The target is a barstar (barnase inhibitor) domain-containing protein from a Gammaproteobacteria bacterium.

Target sequence: MKLIVSTFLLIGSFSYAQFALADCNYPKMNMDFPNGATATMEEMVAAQTSFKAYNANMDAYLDCLDNELSQVSEELDIYPDIKKLNNQKYDAAVDVLTKAADEWNAAVRAYKAQ

Starting minibinder sequence: DDEEELRSPLNEPEGAKAMSPAELQALVAAHDSIDEVIDEVARFHGREGASKAALSFAVSLVRILWKRKRRQQQ

Predicted structure:
Amino acid sequence: MKLIVSTFLLIGSFSYAQFALADCNYPKMNMDFPNGATATMEEMVAAQTSFKAYNANMDAYLDCLDNELSQVSEELDIYPDIKKLNNQKYDAAVDVLTKAADEWNAAVRAYKAQ
Amino acid sequence: DDEEELRSPLNEPEGAKAMSPAELQALVAAHDSIDEVIDEVARFHGREGASKAALSFAVSLVRILWKRKRRQQQ
């Protein structure tokens, strides 16, 4: 009597499917701008590094919004509503980023005035 | 690594000045070519003694504002 089987499982390692996002992830600002009037140079450099990362993450979010809209047919009856919501998200994110840039510039000015 | 570039805004001459986000938005609204906007930003930063890091941030923001302008015109 024969028993077959010990054939399990060869796995082709799939590389990956990693970046398929269903929704765009809004980046969280995990930093506070220092009070430039009292900050050390090291504190200012750390904040600049964090703001550069936040700027890049926000740029990636905006690119994600562009990609989401590009996947929707312009001939759909609901396309104008989809585009309007997508534009509102884009504009809100840009407004947050420009306000953050103003705050950073103010912190730098205060640091330089020490 | 960009450590020296990152420190540049902190080592500018006294009185050095970068374009504000509001000034960048106005410039983007007034031009039909992003290259003209970027050239004007670079000339302003050169005249005002602003650092390379400040210029890099300004150009990054110009590209974002330009994309918003294009989306609003579609």

All structures and changes in binding described here are computational predictions, not measurements.

## Design 1: position 21

Pro21Lys greatly weakens predicted binding. In the binder's second helix, proline rests against the target's Thr98, Ala101 and Asp102. Lysine gains a salt bridge to Asp95 and a hydrogen bond to Thr98 but leaves the other two, while binder Phe57 loses target Gln48 and Lys52. A compact ring seems to suit this surface better than a long, charged chain, and the starting design remains the parent.

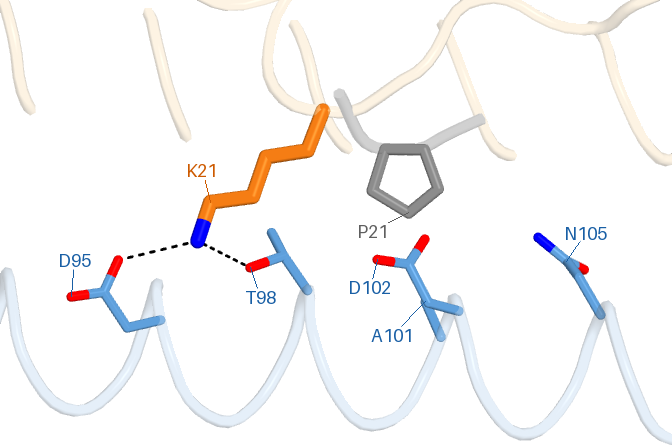
Pro21Lys near target Asp95, Thr98, Ala101 and Asp102, with the old side chain gray, the new one orange and target residues blue. The close-ups each come from a single predicted structure, whose polar contacts are dashed; some don't hold up in repeat predictions, and the text doesn't count them.

## Design 2: position 6

Swapping in Leu6Asp is expected to make the binder a stronger partner for the target. Leucine, in the first helix, lies against the target's Gln48, whereas aspartate makes no lasting contact, so the contacts do not explain the gain. This design becomes the parent.

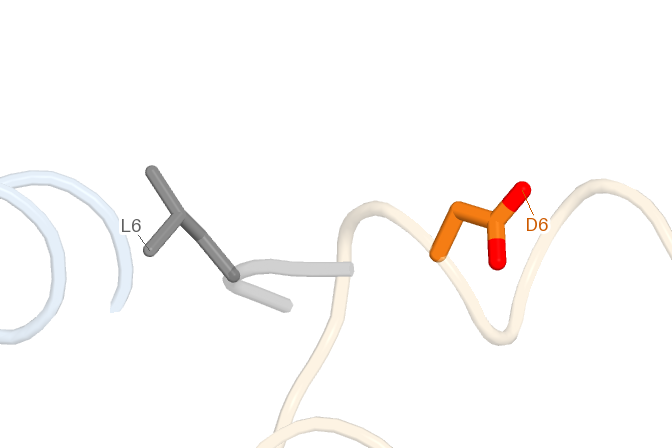
Leu6Asp, with the old binder laid onto the new pose.

## Design 3: position 71

Arg71Ser is computed to be highly unfavorable for binding. From the fourth helix, arginine forms a salt bridge with the target's Asp66, hydrogen-bonds to Asn86 and Asn87, and lies along Tyr90. Serine is probably too short to replace this network, although the variant cannot be placed reliably on the target. Arginine stays.

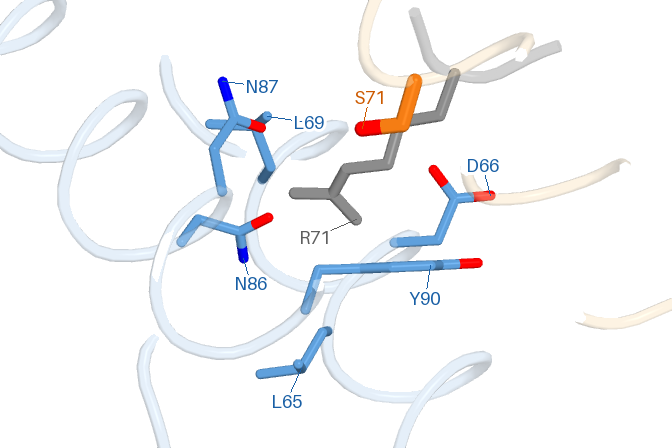
Arg71Ser near target Asp66, Asn86, Asn87 and Tyr90.

## Design 4: position 71

The Arg71Glu variant loses much of its predicted affinity and is discarded. Its placement is again uncertain, so no new contacts can be assigned. Glutamate cannot donate arginine's hydrogen bonds and might be repelled by the target's Asp66, but the serine result suggests that losing arginine is damaging enough.

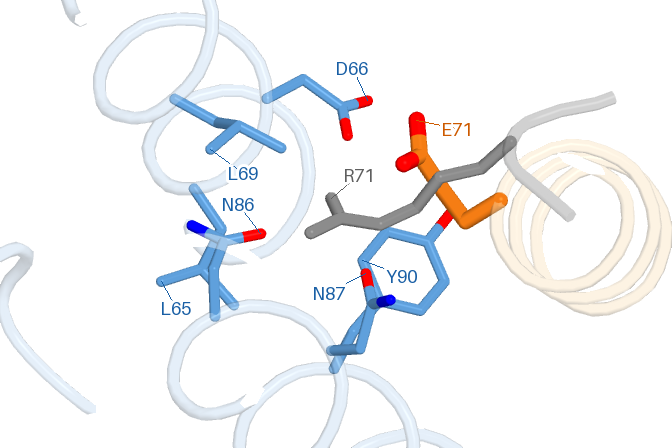
Arg71Glu near target Asp66, Asn86, Asn87 and Tyr90.

## Design 5: position 61

Leu61Arg weakens modelled binding. Leucine, in the fourth helix, touches the target's Leu97 and Thr98. Arginine keeps Leu97 and hydrogen-bonds to its backbone but gives up Thr98, and binder Pro21 and Ile64 also lose contacts. The longer, charged side chain may disturb the surrounding fit, and the parent keeps leucine.

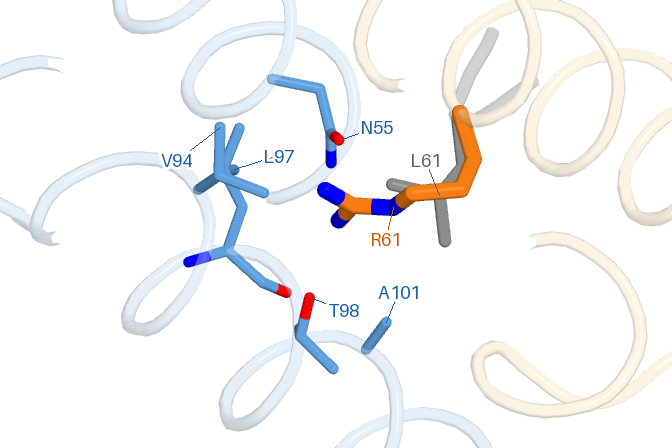
Leu61Arg near target Val94, Leu97 and Thr98.

## Design 6: position 71

Introducing Arg71Ile is predicted to leave a much weaker binder, and the edit is dropped. Isoleucine still touches the target's Asn87 and Tyr90, but the salt bridge and both hydrogen bonds disappear. Together with serine and glutamate, it suggests that this site needs arginine's combination of reach, positive charge and hydrogen-bond donors.

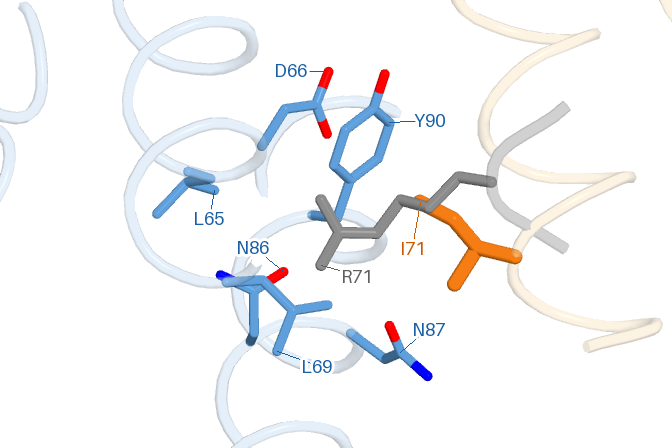
Arg71Ile near target Asp66, Asn86, Asn87 and Tyr90.

## Design 7: position 4

Glu4Val has essentially no computed effect on binding. Neither side chain at this first-helix position engages the target consistently, which probably explains why the loss of charge is tolerated. The parent is unchanged.

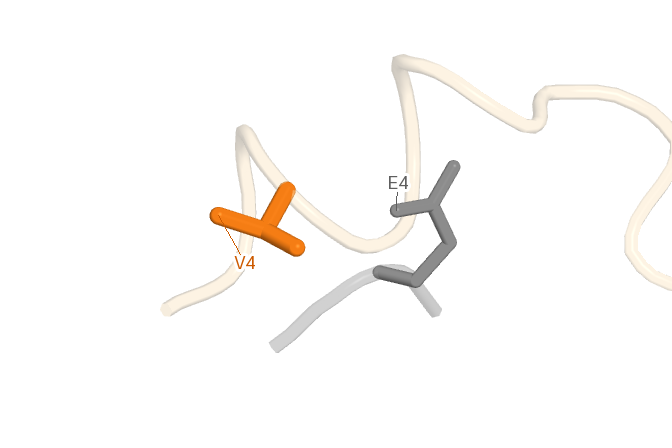
Glu4Val, with the old binder laid onto the new pose.

## Design 8: position 7

The Arg7Lys variant roughly keeps its predicted affinity. Arginine, in the first helix, only grazes the target's Val45 and Gln48, so little appears to be lost when lysine preserves the charge without a regular contact. The edit is not carried forward.

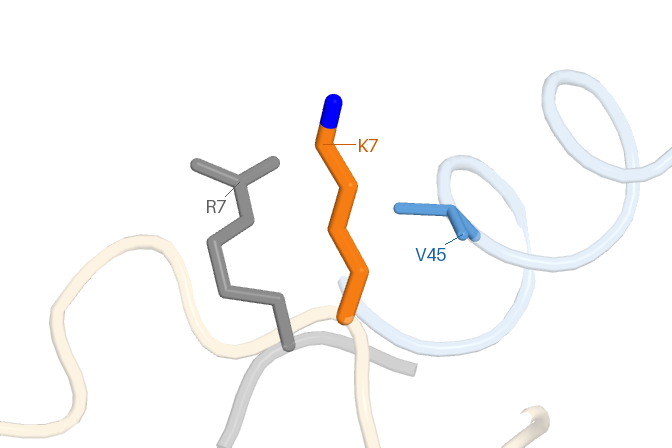
Arg7Lys near target Val45.

## Design 9: position 57

Phe57Asn improves predicted binding. In the fourth helix, phenylalanine contacts the target's Gln48, Phe51, Lys52 and Trp104. Asparagine retains Phe51 and hydrogen-bonds to Gln48, while binder Ala53, Ser60 and Lys67 gain contacts with target Gln48, Asn55 and Tyr90, respectively. A small amide may suit this partly polar patch and let the helix settle more closely. This design becomes the parent.

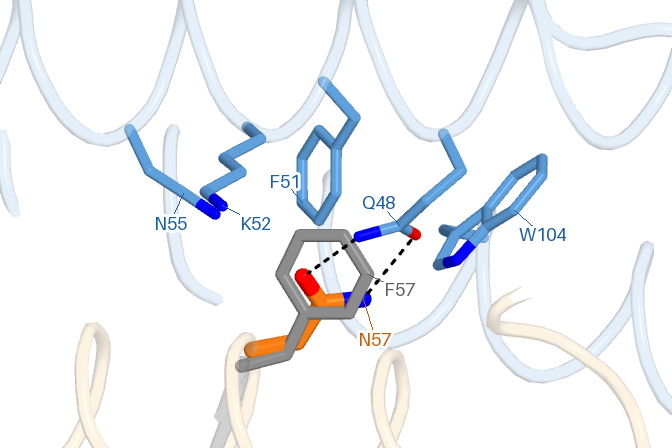
Phe57Asn near target Gln48, Phe51, Lys52 and Trp104.

## Design 10: position 10

With Leu10Tyr swapped in, the binder is expected to hold the target more weakly. Leucine, in the first helix, meets the target's Met44, and tyrosine adds Val108, Tyr111 and Lys112. However, binder Ala53 loses target Gln48 and binder Asn57 loses target Phe51, so the larger ring may be accommodated at the expense of the fit elsewhere. Leucine is retained.

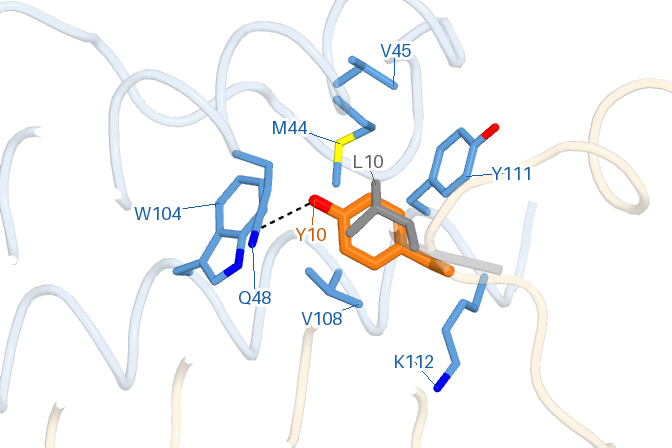
Leu10Tyr near target Met44, Val108, Tyr111 and Lys112.

## Design 11: position 10

Leu10Gly is unfavorable for modelled binding and is also set aside. Without a side chain, the hydrophobic contact with the target's Met44 vanishes, and glycine may also loosen the helix. Since both a larger and a smaller residue fare worse, the site seems to prefer a medium-sized nonpolar group.

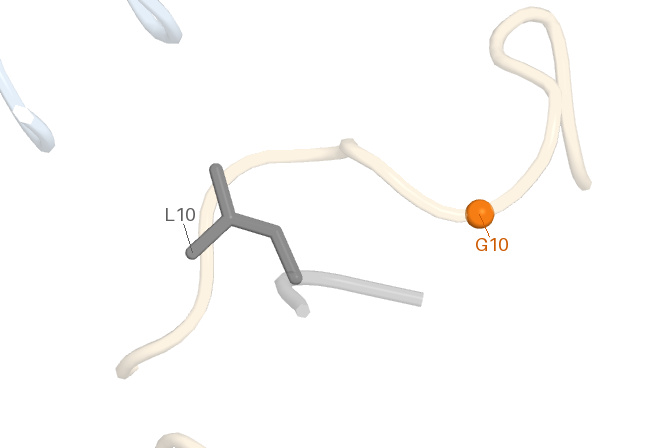
Leu10Gly, with the old binder laid onto the new pose.

## Design 12: position 64

The Ile64Thr variant loses predicted affinity. Isoleucine, in the fourth helix, fits among the target's Asp59, Leu62, Val94 and Leu97, of which threonine reaches only Val94. The hydrogen bond from binder Asn57 to target Gln48 also goes. Threonine is probably too small and polar for this largely hydrophobic patch, and the parent keeps isoleucine.

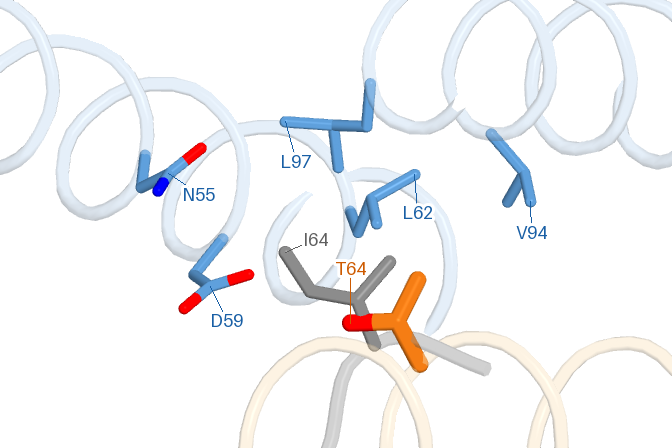
Ile64Thr near target Asp59, Leu62, Val94 and Leu97.

## Design 13: positions 64 and 74

Ile64Thr and Gln74Tyr together sharply weaken computed binding. Threonine now hydrogen-bonds to the target's Asp59 and touches Leu62 and Val94, but still misses Leu97. At the binder's C-terminus, tyrosine only brushes target Lys83, where the parent has a backbone hydrogen bond. The loss exceeds that from Ile64Thr alone, suggesting an added cost from Gln74Tyr in this combination. Neither edit is kept.

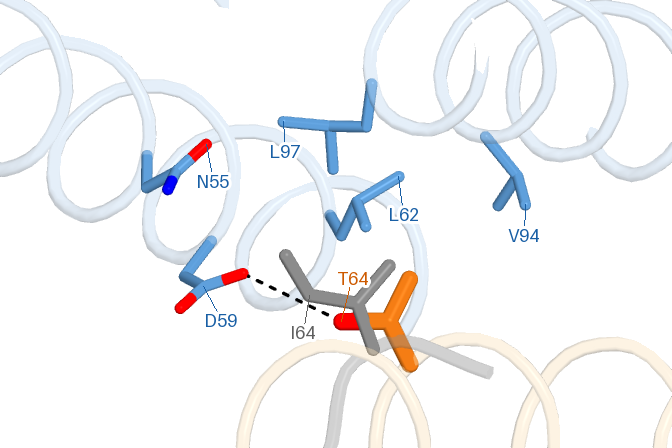
Ile64Thr near target Asp59, Leu62, Val94 and Leu97.

## Design 14: position 9

Swapping in Pro9Met yields what is predicted to be a stronger binder. Proline, in the first helix, touches the target's Val45, whereas the longer, flexible methionine reaches hydrophobic Trp104 and Val108. Binder Asp6 now contacts target Gln48, hydrogen-bonds to Thr49 and forms a salt bridge with Lys52. Both the new packing and a repositioned helix may contribute, and this design becomes the parent.

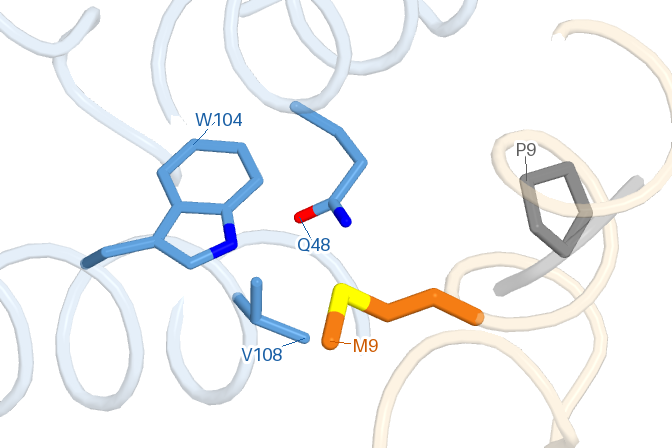
Pro9Met near target Gln48, Trp104 and Val108, with the old binder laid onto the new pose.

## Design 15: position 35

For Asp35Glu, the predicted effect on binding is negligible. The edit preserves the charge at a third-helix position where neither residue engages the target, and a few contacts lost elsewhere carry no evident cost. The parent stands.

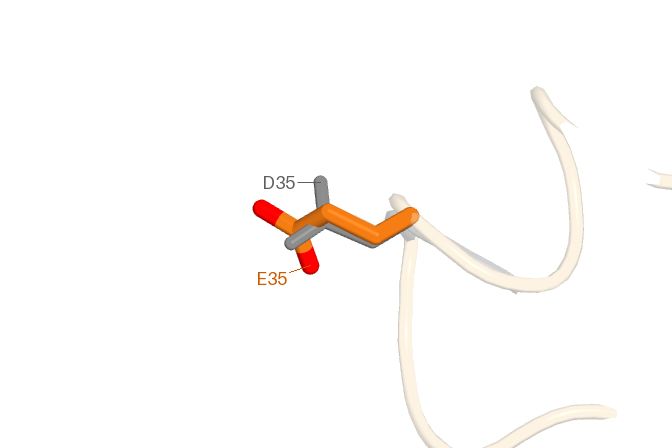
Asp35Glu, with no target residue close enough to be drawn.

## Design 16: positions 12 and 57

The variant carrying Glu12Tyr and Asn57Glu suffers a large loss of modelled affinity. In the loop after the first helix, tyrosine still touches the target's Lys112 but cannot form glutamate's salt bridge. At position 57, glutamate gives up asparagine's hydrogen bond to target Gln48 and its contact with Phe51, making only glancing contacts. Either edit could be responsible, and neither is retained.

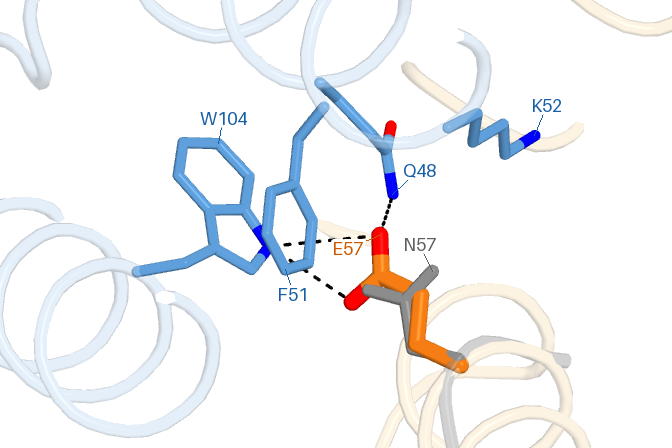
Asn57Glu near target Gln48, Phe51, Lys52 and Trp104.

## Design 17: positions 18 and 48

Ala18Trp and Glu48Ser together improve predicted binding. Where alanine in the binder's loop has no lasting partner, tryptophan lays its broad ring against the target's Asn105 and Val108, although binder Met9 loses Val108. Binder position 48, in the third helix, makes no regular contact before or after. The added packing is a plausible explanation, but neither edit is tested alone, and both are carried forward.

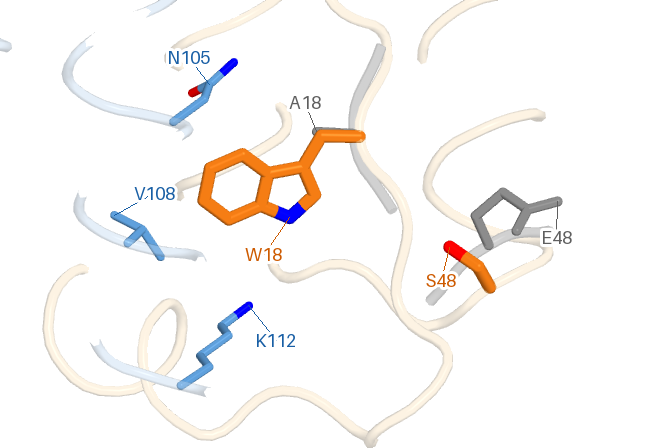
Ala18Trp and Glu48Ser, with target Asn105, Val108 and Lys112.

## What the predictions favor

Design 17 is the best overall, combining Leu6Asp, Pro9Met, Ala18Trp, Glu48Ser and Phe57Asn. Its interface is modelled with confidence, and its predicted binding is far better than that of the starting design.

Final sequence: DDEEEDRSMLNEPEGAKWMSPAELQALVAAHDSIDEVIDEVARFHGRSGASKAALSNAVSLVRILWKRKRRQQQ

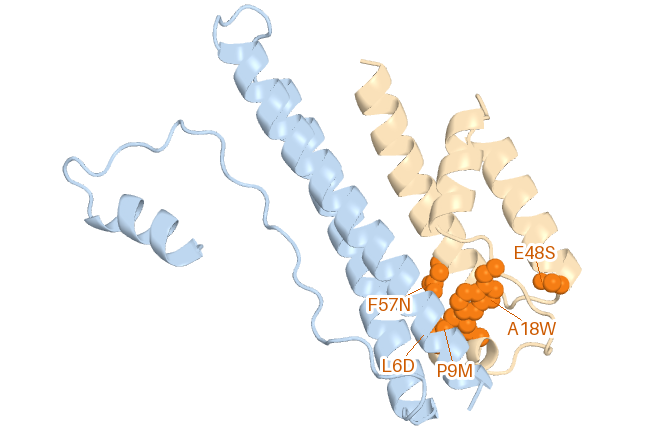
The final complex, with the target pale blue, the binder pale orange and side chains that differ from the start as orange spheres.

Along the binder's fourth helix, the predictions favor arginine at 71 for the target's Asp66, Asn86, Asn87 and Tyr90, and aliphatic residues at 61 and 64 for the patch around Leu62, Val94 and Leu97. Position 57 does better with a small, neutral amide bonded to target Gln48 than with phenylalanine. Binder Lys67 and Arg68, never varied, add salt bridges to target Asp59, Asp63 and Asp95.

Elsewhere on the binder, the favored residues are methionine at 9 against target Trp104, leucine at 10 against target Met44, and compact proline at 21 against target Ala101 and Asp102. In the final model, acidic residues at 6 and 12 pair with target Lys52 and Lys112, and tryptophan at 18 covers target Asn105 and Val108, though the support for 12 and 18 comes from paired edits.

The predictions argue against replacing the binder's Arg71, putting long cationic side chains at 21 or 61, making 64 smaller and polar, or moving far from leucine's size at 10. They also caution against judging an edit by its new contacts alone, since these can coincide with losses elsewhere on the interface.